Biochemist: A loop methionine stands out at this site, touched by both chains of an antibody Fv. It belongs to a PrcB C-terminal domain-containing protein from Polaribacter.

The target is: MKTIIIFIFSIALLGCPKNVEGSFTNISKGNLFGNGSEGFIKENIVISSKSEWLLFLTKVDATNKVSKKFKKSINFSKETIVVAVDKVRNTGGFSIEIIEVLIEKNRLLIKVKSTAPKTFDMVTMAVMQPYHIIKIKNTNKKIKFLEQ

The starting Fv is: VH: QVQLTESGPGLVAPSQSLSITCTVSGFSLTSYMVHWVRQPPGKGLEWLVVILIDGKTYYNSALKSRLSISKDNSKSQVFLKMNSLQTDDTAMYYCARNSDFDYWGQGTTLTVSS VL: DIELTQSPATLSVTPGDSVSLSCRASQSVQQFLHWYQQKSHESPRLLIKYASTRESGIPSRFSGSGSGTDFTLSINSVETEDFGMYFCQQGQNSQLTFGGGTKLEIK

This is the structural model for those sequences.
Amino acid sequence: MKTIIIFIFSIALLGCPKNVEGSFTNISKGNLFGNGSEGFIKENIVISSKSEWLLFLTKVDATNKVSKKFKKSINFSKETIVVAVDKVRNTGGFSIEIIEVLIEKNRLLIKVKSTAPKTFDMVTMAVMQPYHIIKIKNTNKKIKFLEQ
Amino acid sequence: QVQLTESGPGLVAPSQSLSITCTVSGFSLTSYMVHWVRQPPGKGLEWLVVILIDGKTYYNSALKSRLSISKDNSKSQVFLKMNSLQTDDTAMYYCARNSDFDYWGQGTTLTVSS
Amino acid sequence: DIELTQSPATLSVTPGDSVSLSCRASQSVQQFLHWYQQKSHESPRLLIKYASTRESGIPSRFSGSGSGTDFTLSINSVETEDFGMYFCQQGQNSQLTFGGGTKLEIK
């Protein structure tokens, strides 16, 4: 029995720039427990200053005190915070995740994925609000979010 | 003024079926899940079933073969059906709201007796 | 199923005493544990949600602590209106269970 492995050479397209994958660093991914008392809706937030960051921390900690788990080493002269907040969910098993940052000619594209539990999944019986917080390098490009 | 109110037959013979209704006011069944919980006389609480805002259900596995739950969002009603009743199904039956049972009805008594 | 064991089964106290009620889970329920009070001939009432968050309208003498498998409901300076049954309940998974209860009674 002979297994033939075909090595496919990828041909790079010269002079045709496409989406360039940007890097990002995870700060925190998790849930706010309770009935959404912090007041977040389903939203994406860009935080570009220490003052904006401190206001966000006050809001996110209104009930749950979750910022203790965050990595707080942020240099806003070089870095920007991006937050994806899901809607309030009546059970566990949901998540929201920033899965990709793409550098395009005129914009920075941030892909956000929401995941629901499958039909037969056993789930935590808790009201919670999923979130994901990342940091990226500062950009002069317009930031656009895509929901998947 | 969140309120839940249970109504049922009171007395049922063994082997028959129970149908009880939870009527809610002060909130929408499109925004809150509702559970059924029972309490035999002088005993503790037993969770039975939940119906979620989207109609998905989870059942106490020990009772799943005998239980069904449904709701009518426009009538603000949640319905519990329990088949093959036995005397040890005698209990107070409550409906309760949300994952943390923040509001409870006053309960309705079911007696299963020959 | 996750078994919740409450102890003691009965606790006899004088008004003004401070007490602790225990709930132990057979496996971790993280913070997804709730406490209820049930007075004679009444429906249960939510006291503490998610192990330690007091429900709105509940007096500050009630507090909850613990995570994982060991949980405590504390009542600082018991009042006459506090006598009754106390139940814990877990929501870690979609097979919800209650503890057997602790009866708090006047000595």

Structural biologist: That is target M125. Numbering is sequential along each chain; binder residues are marked heavy or light, and all others are the target's. Every structure and outcome here is computed, not measured.

Biochemist: Say we introduce heavy K56R and light Y50L/Q95L. Gain, loss, or no real change?

Structural biologist: A predicted gain, making this the template, the design we build on. Heavy R56 trades hydrogen bonds to the K118 and T119 backbone for one to T91. Light L50 gives up tyrosine's contacts with A126 and V127. Light L95 still meets M122, and leucine may suit that greasy neighbour better, though no replacement is isolated.

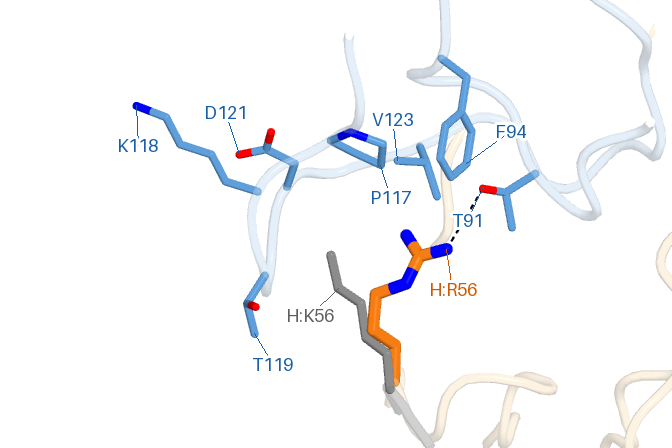
Heavy K56R near target T91, K118 and T119, with the old side chain gray, the new orange and the target blue. In every panel, a dashed line is a polar contact in that particular model; only those that persist from model to model count as bonds in the text.

Biochemist: Does heavy G55D/S99P leave binding unchanged?

Structural biologist: No, predicted binding rises, and both join the template. Heavy position 55 has no stable contact either way. Heavy P99 loses serine's hydrogen bond to the V127 backbone but rests against M125, A126 and V127, a nonpolar stretch that plausibly suits its ring.

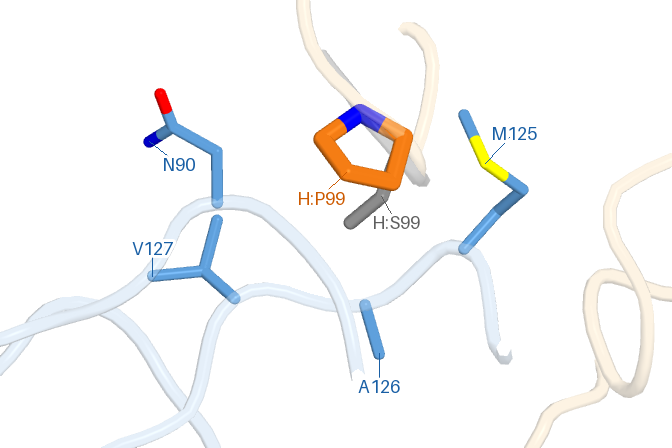
Heavy S99P beside target M125, A126 and V127.

Biochemist: Is heavy I53L with light G91S predicted to improve on the template?

Structural biologist: No, it is a setback. Heavy position 53 grazes N90 with either side chain. Light S91 keeps its backbone bond with M125 and adds another hydrogen bond and packing there, so the contacts don't explain the loss.

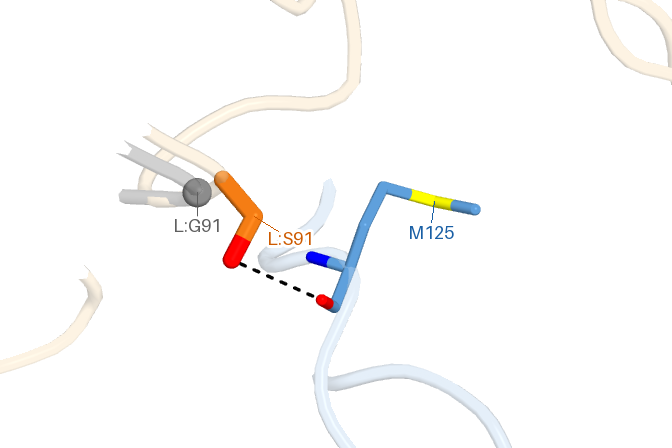
Light G91S beside target M125.

Biochemist: Tell me whether heavy I53L with light L95F affects binding.

Structural biologist: It seems to: modelled binding weakens. Heavy L53 now leans on N90 and light F95 still meets M122, but heavy M33 and light S94 both lose their packing against M125. Looser enclosure of that methionine may be the cost.

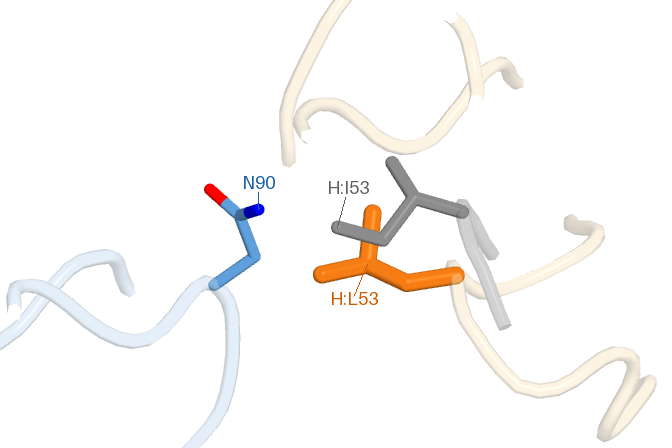
Heavy I53L beside target N90.

Biochemist: Suppose the next step is heavy D100Y with light F32I/N93T. Gain, loss, or neither?

Structural biologist: No real change is predicted, so the template stays. Where aspartate had no lasting contact, heavy Y100 covers A126 and V127 and hydrogen-bonds to the G34 and V127 backbone. But light I32 loses F33 and A126, keeping only T124, and light T93 eases off M122. These may cancel out.

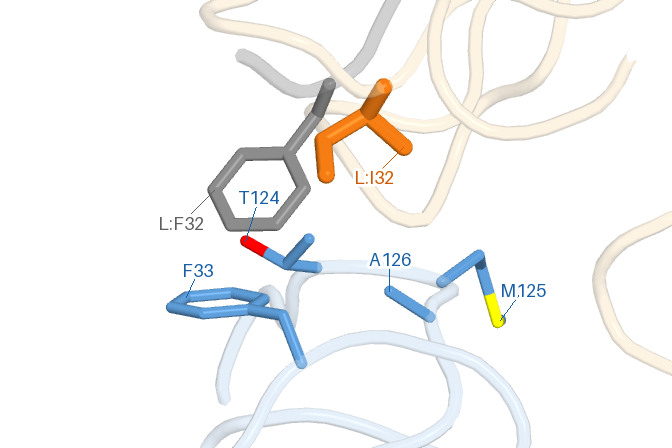
Light F32I near target F33, T124 and A126.

Biochemist: Does heavy D100Y with just light N93T leave binding unchanged?

Structural biologist: No, computed binding goes up, and both enter the template. Heavy Y100 again lies on A126 and V127 and bonds to the V127 backbone, while light T93 only skims V123 and M125. Light F32 keeps its partners and adds M128. It is the sole difference from the previous step, so the predictions prefer phenylalanine to isoleucine here, perhaps for its broader face.

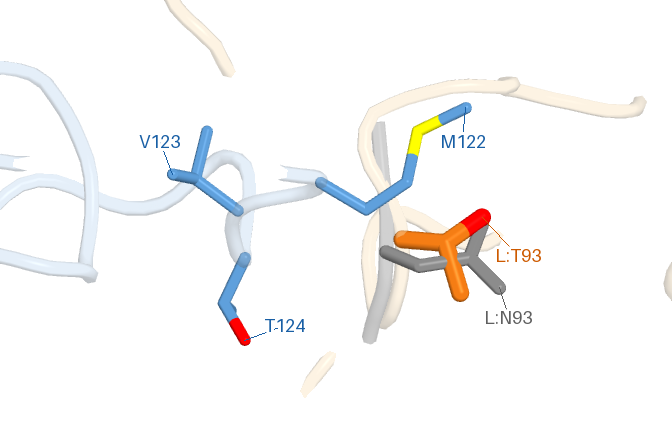
Light N93T near target M122, V123 and T124.

Biochemist: Is light S94E/L95A expected to be an improvement?

Structural biologist: No, a large setback. Light E94 preserves the hydrogen bonds to V123, but light A95 no longer reaches M122. Heavy V50, R56 and Y58 also lose contacts with M125, T119 and D121, respectively. Either a charge among methionines or the missing leucine could be responsible.

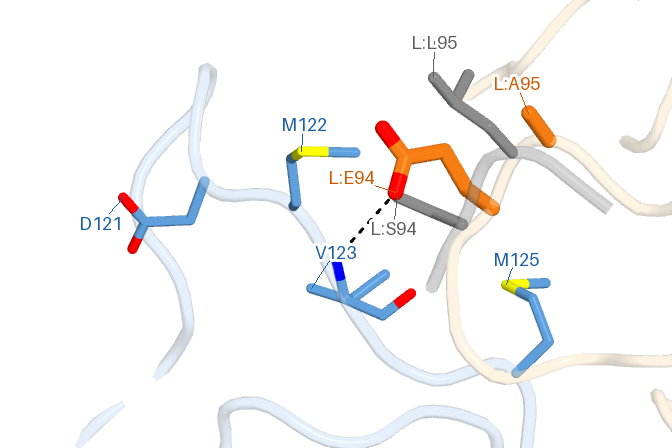
Light S94E/L95A near target M122, V123 and M125.

Biochemist: Tell me whether heavy L52E/R56Q with light Q92V makes a difference.

Structural biologist: It appears to: predicted binding weakens sharply. Heavy L52 and R56 sit against T91 and T119, respectively, whereas their replacements merely brush the target. Light V92 retains the bond to T124, which uses the binder's backbone, so I suspect the lost heavy-chain packing.

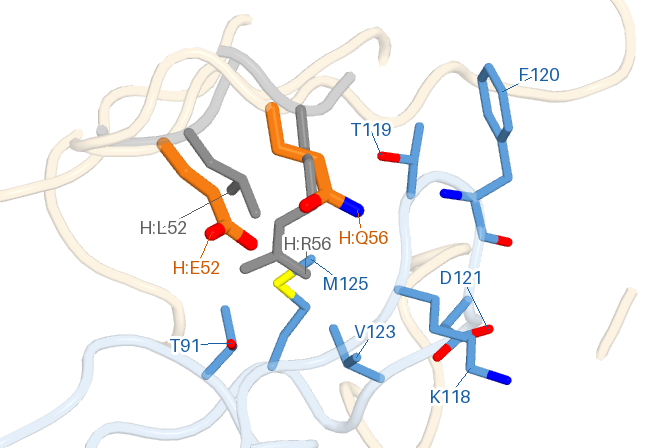
Heavy L52E/R56Q near target T91, T119 and F120.

Biochemist: Say we put in heavy R56K/P99S and light L95S. Which way does binding go?

Structural biologist: Down, in the prediction. Heavy K56 holds on to T119. Heavy S99 bonds to the N90 backbone and keeps A126 but loses M125 and V127, and light S95 hardly reaches M122. Small polar side chains probably cover this nonpolar surface less well.

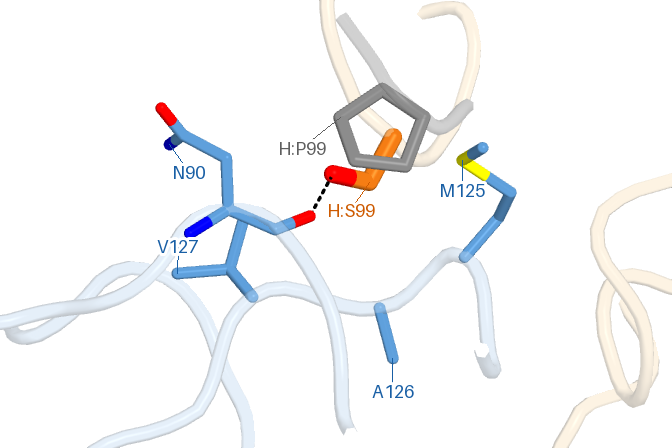
Heavy P99S near target N90, M125, A126 and V127.

Biochemist: Does binding stay the same with heavy M33D/R56G and light F32Y?

Structural biologist: No, it is predicted to fall steeply. Heavy D33 keeps N90 but loses M125, heavy G56 has no side chain to offer T119, and light Y32 loses M128. All three shed packing, so the blame can't be assigned to one.

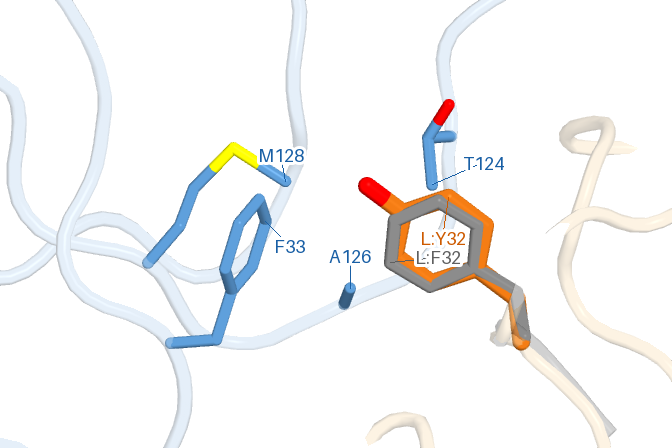
Light F32Y among target F33, T124, A126 and M128.

Biochemist: Is light F32V/L50Y/L96P predicted to beat the template?

Structural biologist: No, it falls far behind. Light V32 loses M128. Light Y50 engages A126 and the V127 backbone just as heavy Y100 loses those contacts, suggesting that the tyrosines compete. Light P96 still touches M125, though proline might strain its own loop.

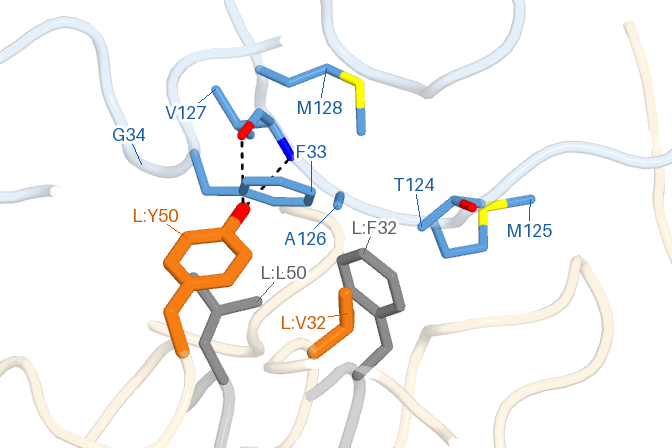
Light F32V/L50Y near target F33, A126, V127 and M128.

Biochemist: Tell me whether light Q31R/L50Y affects binding.

Structural biologist: It seems so: computed binding weakens. Light R31 swaps a glancing contact with F33 for one with N64. Light Y50 again takes A126 and the V127 backbone bond from heavy Y100, which supports the idea of competition.

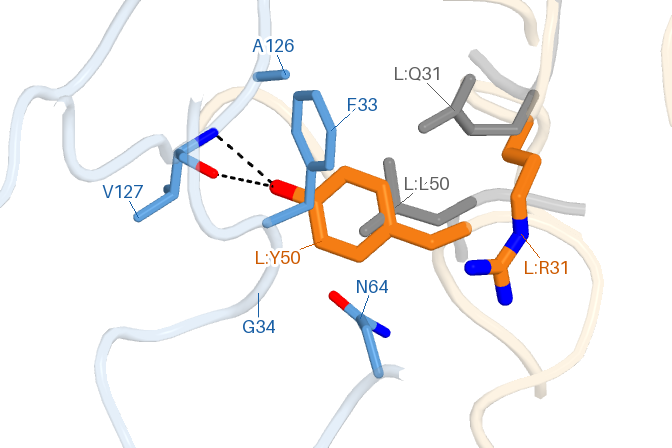
Light Q31R/L50Y near target F33, N64, A126 and V127.

Biochemist: Suppose we make heavy Y58L and light G91A. Gain, loss, or little change?

Structural biologist: A large predicted loss. Heavy Y58 bonds to the D121 backbone and lies across M122 and V123; leucine, with neither hydroxyl nor ring, only grazes T119. Light A91 keeps its backbone bond and adds packing on M125. The lost tyrosine is the obvious suspect, but light G91S also appears in a losing step, so the glycine may matter too.

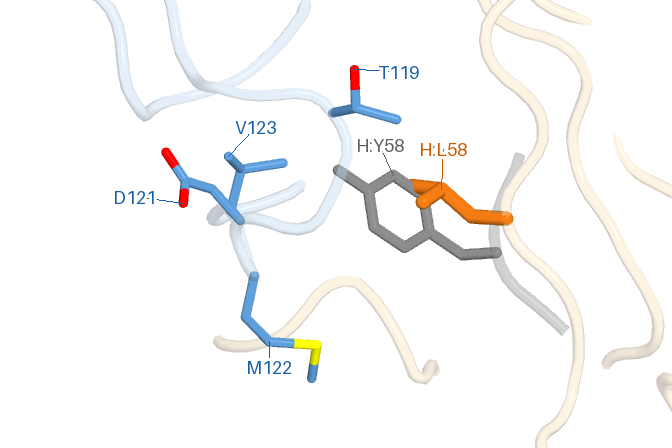
Heavy Y58L near target T119, D121, M122 and V123.

Biochemist: Does heavy S31R with light F32D leave binding unchanged?

Structural biologist: No, modelled binding drops a long way. Heavy R31 gains a backbone bond to N90, but light D32 loses F33 and M128 and scarcely meets T124 and A126. Heavy M33 and Y58 also come off M125 and M122. A carboxylate probably suits the phenylalanine's largely nonpolar patch poorly.

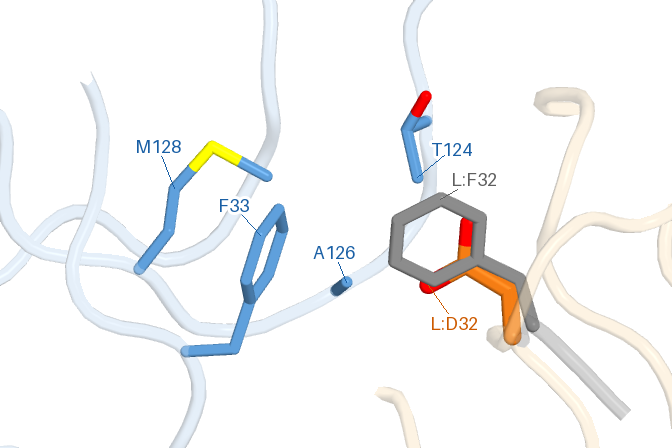
Light F32D among target F33, T124, A126 and M128.

Biochemist: Is light Q31R/F32V a predicted improvement?

Structural biologist: No, roughly equal, so the template stands. Light R31 makes no persistent contact, and light V32 holds F33 and T124 while losing A126 and M128. Heavy L52 and Y58 take over from heavy V50 against M125, which may compensate.

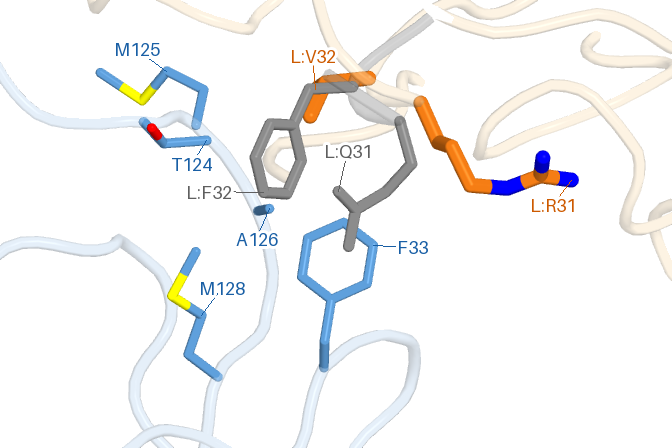
Light Q31R/F32V near target F33, T124, A126 and M128.

Biochemist: Which design is best overall?

Structural biologist: The template from step six, carrying heavy G55D/K56R/S99P/D100Y and light Y50L/N93T/Q95L. It is predicted to bind far better than the start, with a confidently modelled interface.

Its sequence is: VH: QVQLTESGPGLVAPSQSLSITCTVSGFSLTSYMVHWVRQPPGKGLEWLVVILIDDRTYYNSALKSRLSISKDNSKSQVFLKMNSLQTDDTAMYYCARNPYFDYWGQGTTLTVSS VL: DIELTQSPATLSVTPGDSVSLSCRASQSVQQFLHWYQQKSHESPRLLIKLASTRESGIPSRFSGSGSGTDFTLSINSVETEDFGMYFCQQGQTSLLTFGGGTKLEIK

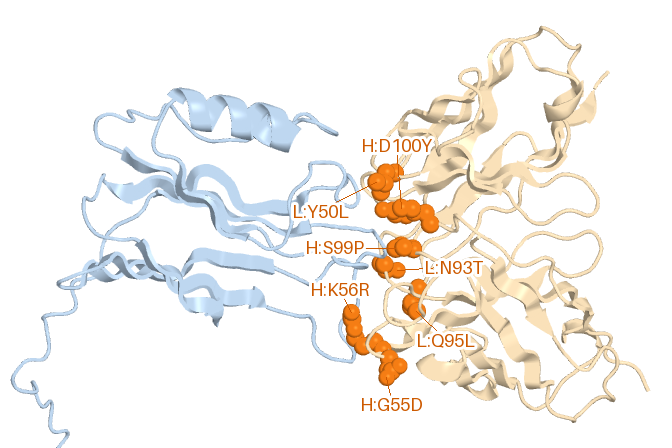
The final complex, with the target pale blue, the binder pale orange and side chains that differ from the start as orange spheres.

Biochemist: So what does this target want from a binder?

Structural biologist: The predictions favor hydrogen bonds to the loop from D121 to M128, mostly to its backbone, with nonpolar cover for its side chains. Light G91, Q92 and S94 bond through their own backbones, while heavy M33, V50 and P99 and light L96 surround M125. Tyrosines at heavy 58 and 100 supply both packing and hydrogen bonds. Leucine suits light 95 against M122 and heavy 52 against T91, and a long side chain at heavy 56 reaches T119. Light 32 favors phenylalanine, though valine is tolerated in one combination.

They disfavor acidic replacements at these packing positions, trimming the side chains that cover M122, and a tyrosine at light 50 alongside heavy Y100. Those warnings are inferred from replacements made in groups.